# Substitutions in a minibinder against a Marinilabiliaceae DUF4157 protein

The target was a DUF4157 domain-containing protein from Marinilabiliaceae.

Target sequence: MKLKDITTSIKNLIFLSSIPISGKVQTNKNNYWQRGSLKVDAVFKDNYLQNFLVPYIQFEDLHACKIRIKTKKLKTTMTARPGFASLFMGKKNRQYIIHVNTDEAFKGVLLANVPEEARIGLFAHELMHIRDYESRKVTGVLKRGLQYLSKNGKRNVEHYTDSLTISAGFGEQLFQWAAYVLYDSEASEDYKAFKSDIYMSPITIYNKMNRLDWNK

Starting binder sequence: LREEILRFIIAVNVASERKGDATFELNEEDPLVKKIKAKYEKLSDDELFAEAKKAYDKIDEEMEKMN

Co-folded model of the target and the binder:
């Protein structure tokens, strides 16, 4: 075990103990977990929270952002977007919603089947979407939304977000995610083709990681 | 802000009609832009907000579309 790995584990423990406890609720119904500005449903907390905390802890600028993680049935693996109404309540009140697909009939990739390093890469990617939104006024957020109305627009946003993920230090994990989807997953060929069309390829990620290391 | 919300609604609806790229940089002389603008520009602020939410939610559908 490397010294850096031990230090990271300690930072995770310190972070969890230092987040103010507010609004934590447990009822006879569905529960959620909340620490500071982060709120997650029970399914995500029980299965994925430790993997999510790895990038989240490093992105200190996001700790003041209201982030909610909810599980639901989707047509893709995950999404991250600002809640519509929250866009108009001032930036400090913006709420970011991460949806995680739990539809067992989904022909793509579900988190339950993803190796932990690949999960970390995907989570870092979703957090970079949030960082990008956080840098934008309402108009800028709406412009990002418009890009999703075409294939070229989708590709531009997702490649930019992958670039941010690499620059944030999660290139290896993003590579593991992209490679898992295309080469190891049981996703349909249609889903893999979609991922190849819209997101950076594993080789592109690898090349950009080496260039950033070179330029440092 | 109301004008930017209206522009967003128009852009989403134009893109839906033409199945093409959406842009905030609308051609005000485009007959389709004029037609859609006329439909929405007289709405109250509350009605316009509701229409903007519908446009925003349509983007969720497109994010999940595989093609």
């Amino acid at each position: 075990m490397k010294l850096k790995d031990i230090t990271t584990s300690i930072k995770n423990l310190i972070f969890l103990s230092s987040i103010p406890i507010s609004g934590k609720v447990q009822t006879n119904k569905n529960n959620y977990w909340q620490r500071g500005s982060l709120k997650v449903d029970a399914v995500f907390k029980d299965n994925y929270l430790q993997n999510f905390l790895v990038p989240y802890i490093q992105f200190e600028d996001l700790h003041a952002c209201k982030i909610r993680i909810k599980t639901k049935k989707l047509k893709t693996t995950m999404t991250a977007r600002p809640g519509f109404a929250s866009l108009f309540m001032g930036k400090k009140n913006r709420q970011y919603i991460i949806h995680v697909n739990t539809d067992e009939a989904f022909k793509g990739v579900l988190l339950a089947n993803v190796p932990e390093e690949a999960r970390i890469g995907l989570f870092a990617h979703e957090l970079m979407h949030i960082r990008d939104y956080e840098s934008r006024k309402v108009t800028g957020v709406l412009k990002r939304g418009l890009q999703y109305l075409s294939k070229n627009g989708k590709r531009n946003v997702e490649h930019y977000t992958d670039s941010l993920t690499i620059s944030a230090g999660f290139g290896e994990q993003l590579f593991q995610w992209a490679a898992y989807v295309l080469y190891d997953s049981e996703a349909s060929e249609d889903y893999k083709a979609f991922k190849s069309d819209i997101y950076m390829s594993p080789i592109t990620i690898y090349n950009k990681m080496n260039r950033l290391d070179w330029n440092k | 802000l109301r004008e930017e919300i209206l522009r967003f609604i128009i852009a989403v609806n134009v893109a839906s009609e033409r199945k093409g790229d959406a842009t905030f940089e609308l051609n005000e002389e485009d007959p389709l832009v004029k037609k859609i603008k006329a439909k929405y520009e007289k709405l109250s602020d509350d009605e316009l907000f509701a229409e903007a939410k519908k446009a925003y939610d349509k983007i969720d559908e497109e994010m999940e579309k595989m093609n």

Every structure and effect on binding described here was computed, and none was measured.

1. The first mutant changed D to L at position 21, Y to Q at 56 and E to Q at 64. In the starting binder, the initial reference, loop residue D21 hydrogen-bonded to target S150. On helix 3, Y56 lay among target R81, P82, F84, L87 and L142, and E64 against L74 and K75. The predicted effect was neutral, and the reference stayed. Q56 kept only target F84, Q64 retained a hydrogen bond to the K75 backbone, and the S150 bond disappeared. Binder F8 now reached F84, perhaps offsetting some losses.

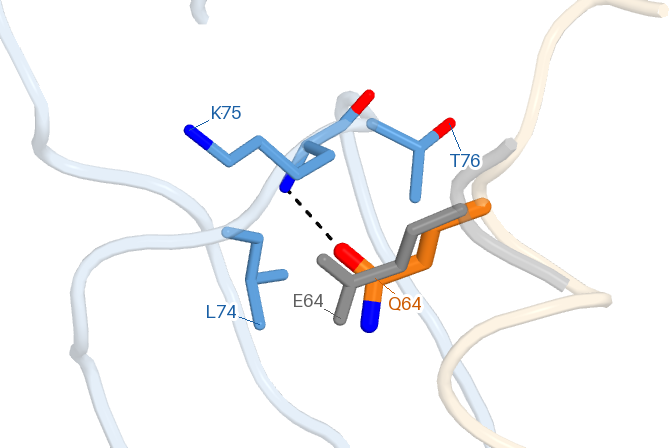
E to Q at position 64, with the old side chain gray, the new one orange and target L74, K75 and T76 blue. Throughout, dashed lines are the polar contacts of just the one model drawn; the text counts only contacts that most of the models share.

2. Next came E to L at position 25, a loop site that grazed target K143, and A to Q at 52, where helix 3 rested on target F84. The predicted effect was strongly negative. L25 made no lasting contact, and Q52 met target F88, while binder I5 lost F88 and binder F49 lost F84. A larger, polar residue probably crowded this aromatic patch.

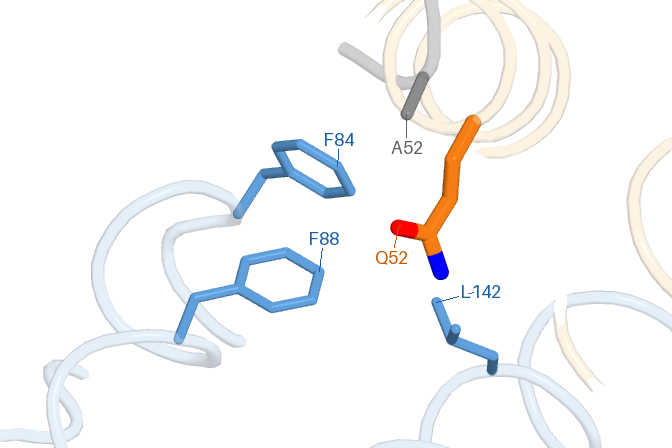
A to Q at position 52, with target F84, F88 and L142.

3. This mutant combined A to V at position 22, I to H at 59 and M to W at 66. A22 had touched target L146 and L149, I59 target R81, G145 and L149, and M66 target Y191 and F194. Together they had a large negative predicted effect. V22 lost its contacts and H59 held only target R81, although W66 kept its aromatic partners. Losing hydrophobic cover around target L146 and L149 was a likely cost.

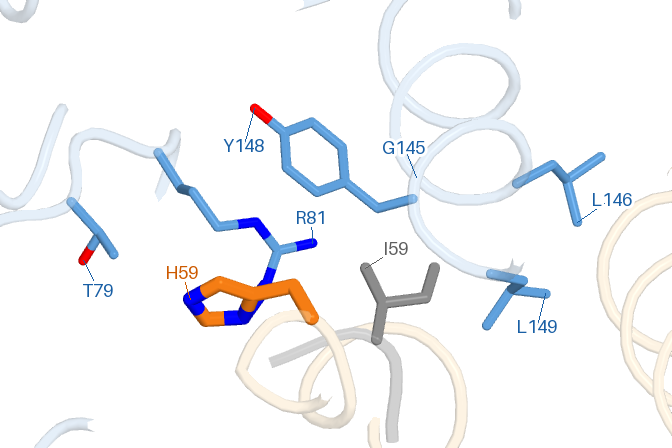
I to H at position 59, with target R81, G145 and L149.

4. The substitutions were L to M at position 1, A to G at 52 and E to A at 62. L1 had touched target F88, A52 target F84, and E62 target L149 and, through its backbone, K154. The predicted effect was positive, and this mutant became the reference. M1 and A62 kept the same partners, G52 only brushed F84, and binder I59 gained target Y148. Glycine may have let helix 3 settle closer, but the contacts singled out no substitution.

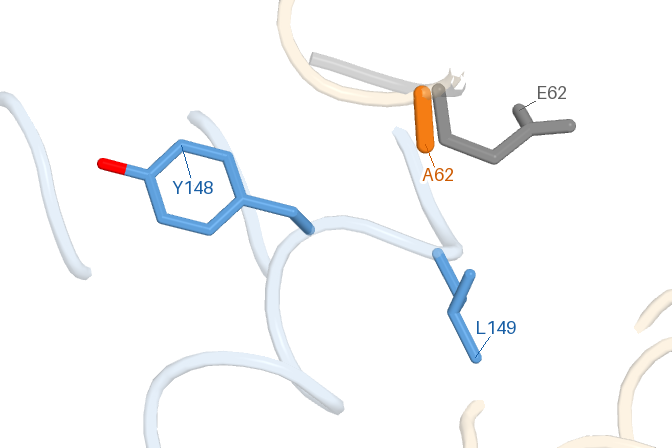
E to A at position 62, with target Y148 and L149.

5. At the end of helix 3, M to R at position 63 accompanied E to M at 64. M63 had lain against target T79, R81 and Y148, and E64 beside target K75. The predicted effect was negligible, so neither was kept. R63 hydrogen-bonded to the target A80 backbone, and M64 covered target L74, K75 and T76. Losses elsewhere, including the backbone bond from binder Y56 to target R81, may have cancelled these gains.

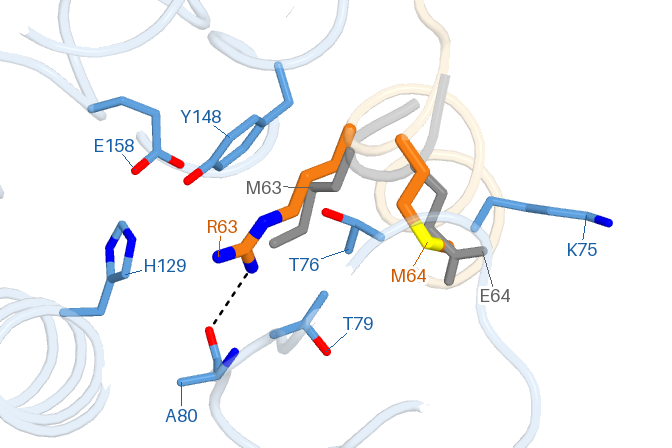
M to R at position 63 and E to M at 64, with target K75, T79, A80 and Y148.

6. This mutant carried D to E at position 21, F to Y at 49, K to L at 53 and Y to R at 56. D21 had bonded to target S150, and the other three had surrounded target F84, with F49 also reaching A85 and F88. The predicted effect was sharply negative. The binder sat differently, with L53 on target L13 and R56 on target I21 and F84. Adding a hydroxyl and a charge to its aromatic face plausibly disfavored the original placement.

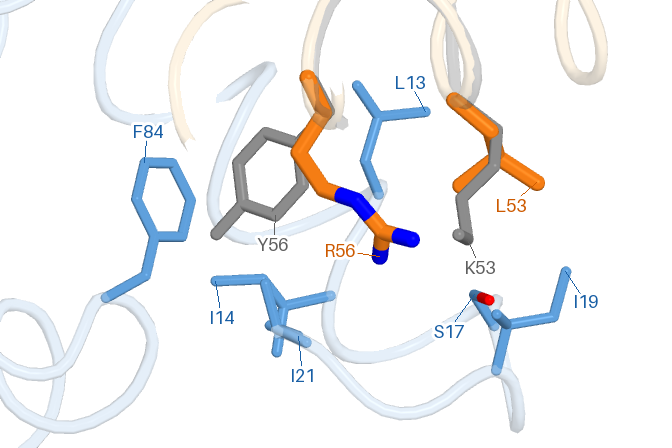
Y to R at position 56 and K to L at 53 in superposed binders, with target L13, I21 and F84.

7. Helix 3 received F to I at position 49, Y to I at 56 and D to E at 60. The two rings had flanked target F84, and D60 had formed a salt bridge with target R81. A strongly negative predicted effect followed. E60 preserved the bridge, but I49 had no steady partner and I56 touched only F84. Isoleucine apparently lacked the reach and flat surface of the rings.

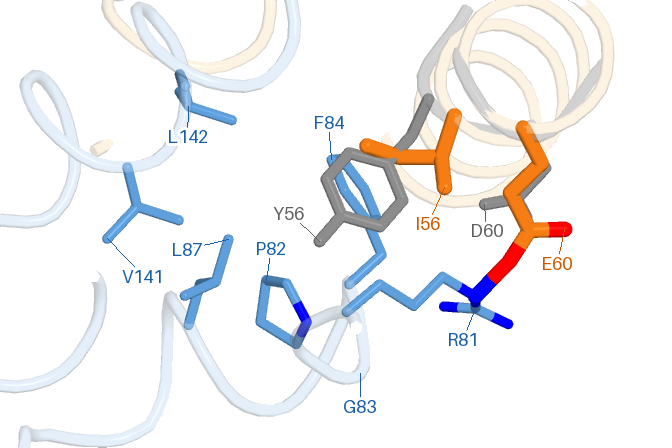
Y to I at position 56 and D to E at 60, with target R81, F84, L87 and L142.

8. T to S at position 23, a loop site skimming target L146, was paired with M to K at 63, where methionine had met target T79, R81 and Y148. The predicted effect was neutral, leaving the reference in place. S23 stayed peripheral, while K63 kept Y148 and bonded to the target A80 backbone. As with arginine in mutant 5, a new hydrogen bond seemed to balance lost contacts with target R81.

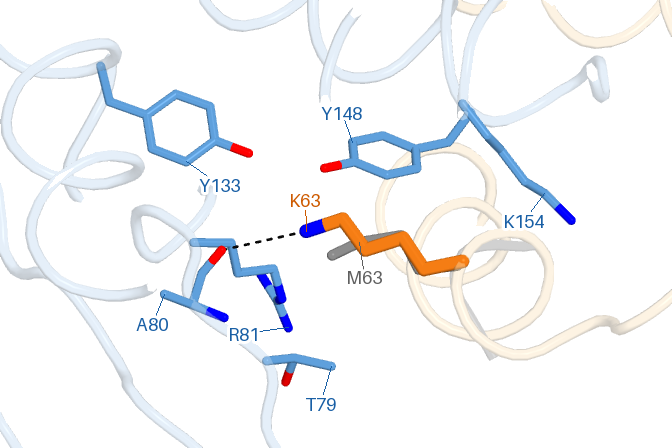
M to K at position 63, with target T79, A80, R81 and Y148.

9. D to W at position 60 and M to W at 63 replaced two neighbors of target R81, the first of them its salt-bridge partner. The predicted effect was negative. W60 lay against target R81, G145 and Y148, and W63 reached target Y148, K154, E158, F194 and Y199. However, the bridge was gone, and binder Y56 lost target R81 and L87. The added bulk probably displaced better interactions than it supplied.

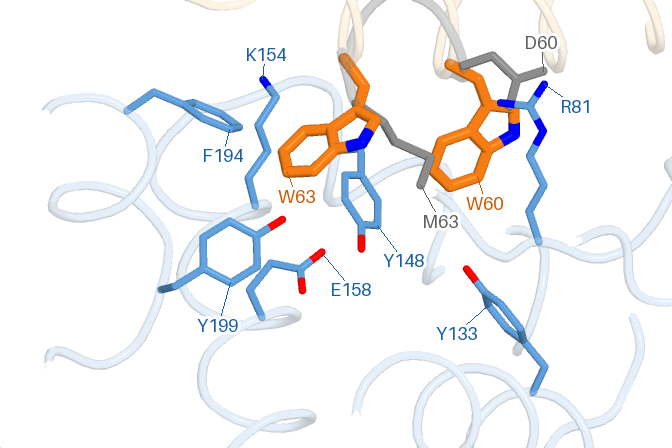
D to W at position 60 and M to W at 63, with target R81, Y148, K154 and F194.

10. The next mutant changed E to L at position 4, I to V at 59, M to R at 63 and M to P at 66. E4, on helix 1, had touched target T139. I59 and M63 had shared target R81 and Y148, and M66 had met target Y191 and F194. With a positive predicted effect, this became the reference. L4 added target V138 and L142, R63 hydrogen-bonded to target A80 and Y148, and binder D57 paired with R81. V59 and P66 covered less than their predecessors. Leucine on a hydrophobic patch and the new polar bonds were both plausible contributors.

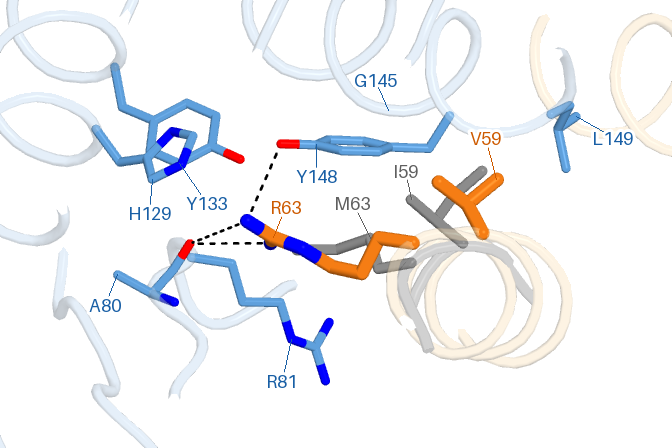
M to R at position 63 and I to V at 59, with target A80, R81, G145, Y148 and L149.

11. Near the N terminus, the substitutions were M to Q at position 1, F to I at 8 and A to T at 15. M1 had rested on target F88, F8 had spanned target L142 and L146, and A15 had grazed target L149. The predicted effect was heavily negative. Q1 kept F88 and T15 met L149, but I8 lost L146 and binder V12 lost L149. The ring at position 8 may have been what seated helix 1.

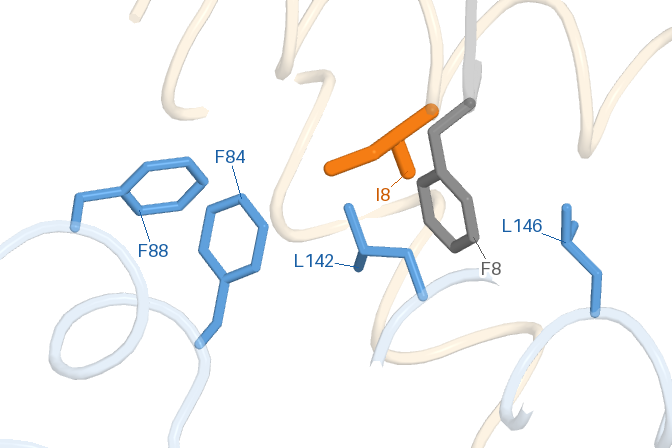
F to I at position 8, with target F84, F88, L142 and L146.

12. This mutant had M to F at position 1, V to I at 12, D to L at 60 and A to G at 62. The old residues had contacted target F88, L149, R81 and K154, respectively. The predicted effect came out negative. F1 and I12 maintained hydrophobic contact, but L60 could not pair with the charge of R81, and G62 lost the backbone bond to K154. The missing salt bridge echoed mutant 9, though glycine may also have loosened the helix.

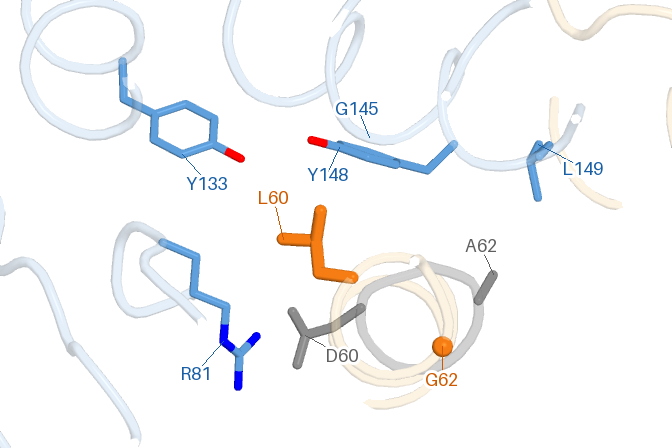
D to L at position 60 and A to G at 62, with target R81, Y148 and L149.

13. F to L at position 24 came with E to M at 64. Loop residue F24 had covered target T139, L142, K143 and L146, while E64 had lain along target L74 to T76, bonding to the K75 backbone. The predicted effect was positive, and both substitutions entered the reference. L24 kept K143 and L146, M64 extended to target T79, and binder Y56 regained its backbone bond to target R81. Methionine may have suited this loop, but it had brought no net gain in mutant 5, so context or L24 probably mattered.

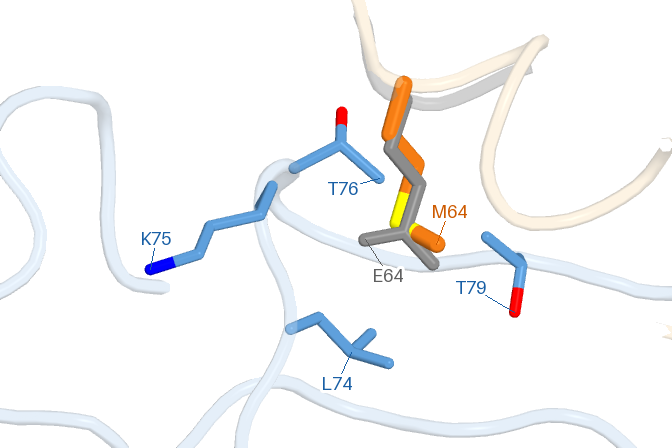
E to M at position 64, with target L74, K75, T76 and T79.

14. Next were K to R at position 58, V to A at 59 and K to T at 65. K58 had no regular partner, V59 had touched target G145 and L149, and the K65 backbone had bonded to target K154. The predicted effect was neutral, and none was retained. R58 stayed out of contact, A59 kept only G145, and T65 preserved the bond, presumably because it needed no particular side chain.

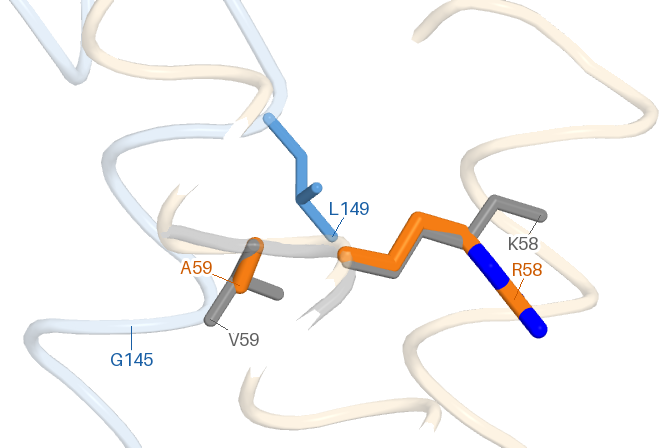
V to A at position 59 and K to R at 58, with target G145 and L149.

15. V to A at position 59 and K to T at 65 recurred, now with T to S at 23, on the fringe of target L146. Again the predicted effect was negligible, and the reference stood. A59 touched target G145, and T65 added target K75. Contact from position 59 to target L149 seemed dispensable, perhaps because binder V12 and A15 also covered it.

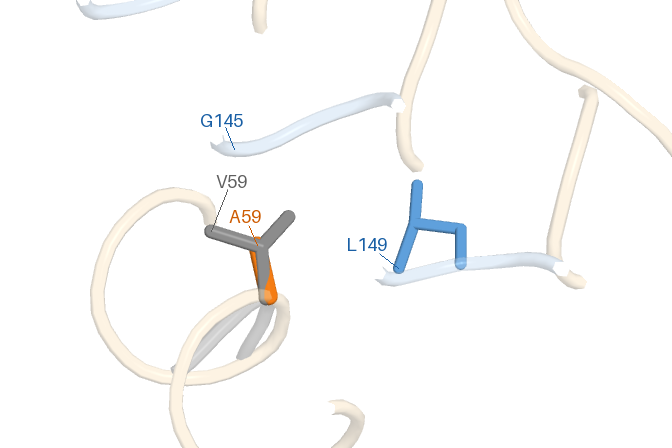
V to A at position 59, with target G145 and L149.

16. This mutant combined A to L at position 22, F to L at 49, G to I at 52 and Y to L at 56. A22 had touched target L146, and the others had bordered target F84. The predicted effect was strongly negative. L22 and L49 made only glancing contacts, while I52 and L56 met just F84. As in mutant 7, aliphatic side chains seemed poor replacements for the rings, and bulk at 52 may have added strain.

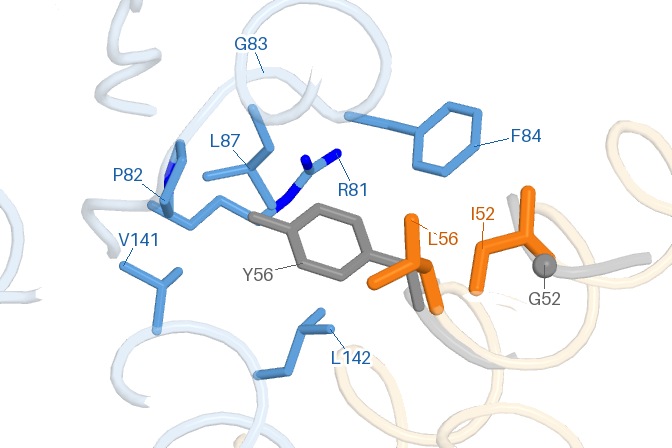
Y to L at position 56 and G to I at 52, with target R81, P82, F84 and L87.

17. The substitutions were L to M at position 24, V to A at 59 and M to E at 64. L24 had touched target K143 and L146, V59 target G145 and L149, and M64 target L74 to T76 and T79. A negative predicted effect resulted. M24 kept its partners, A59 lost L149, and E64 traded T79 for the K75 backbone bond. Since A59 had been tolerated, suspicion fell on position 64, though 24 could not be excluded.

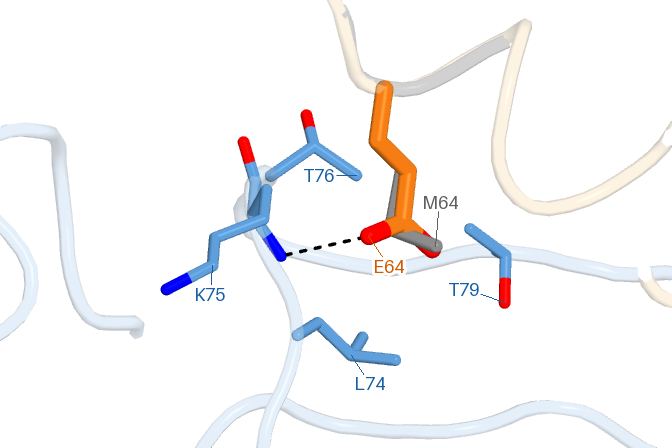
M to E at position 64, with target L74, K75, T76 and T79.

18. R to L at position 63 was joined by K to Q at 65. R63 had touched target T79 and hydrogen-bonded to A80 and Y148, and the K65 backbone had bonded to target K154. The predicted effect was negative. Q65 kept its bond, whereas L63 merely leaned on Y148, and binder Y56 lost its backbone bond to target R81. Leucine was probably too short for this site and offered no polar tip.

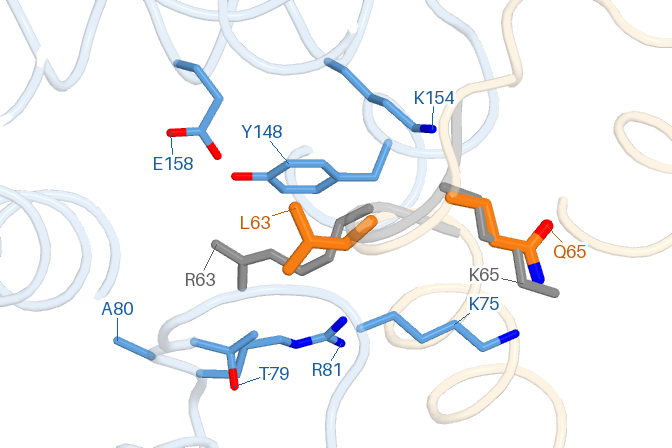
R to L at position 63 and K to Q at 65, with target T79, A80, Y148 and K154.

The best design was mutant 13, which also carried the substitutions of mutants 4 and 10. Relative to the start, their combined predicted effect was strongly positive.

Final binder sequence: MRELILRFIIAVNVASERKGDATLELNEEDPLVKKIKAKYEKLSDDELFAEGKKAYDKVDEARMKPN

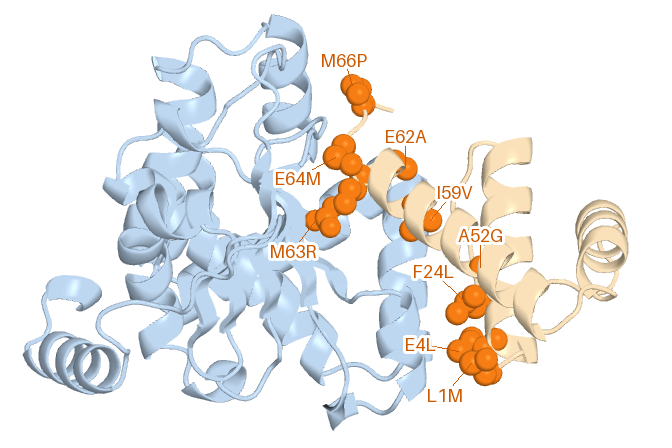
The final complex, with the target pale blue, the binder pale orange and side chains that differ from the start as orange spheres.

The predictions favored a binder that met the target's F84 and F88 patch with aromatic F49 and Y56 and a very small residue at 52. Every mutant that replaced both rings fared far worse, although one that replaced Y56 and kept F49 was neutral. Along the target helix from V138 to L149, they favored hydrophobic cover from binder L4, F8, V12 and L24, with alanine at 22 and a small nonpolar residue at 59.

On the polar side, the predictions favored an acid at binder position 60 facing target R81, and a long side chain at 63, with arginine able to bond to target A80 and Y148. Methionine at 64, together with L24, was preferred, while positions 23, 58 and 65 tolerated modest changes. The changes to avoid were bulk at 22 or 52, loss of the ring at 8 or 49, histidine at 59, hydrophobic residues at 60, and leucine or tryptophan at 63. Because substitutions always came in groups, each single-position preference remained an inference.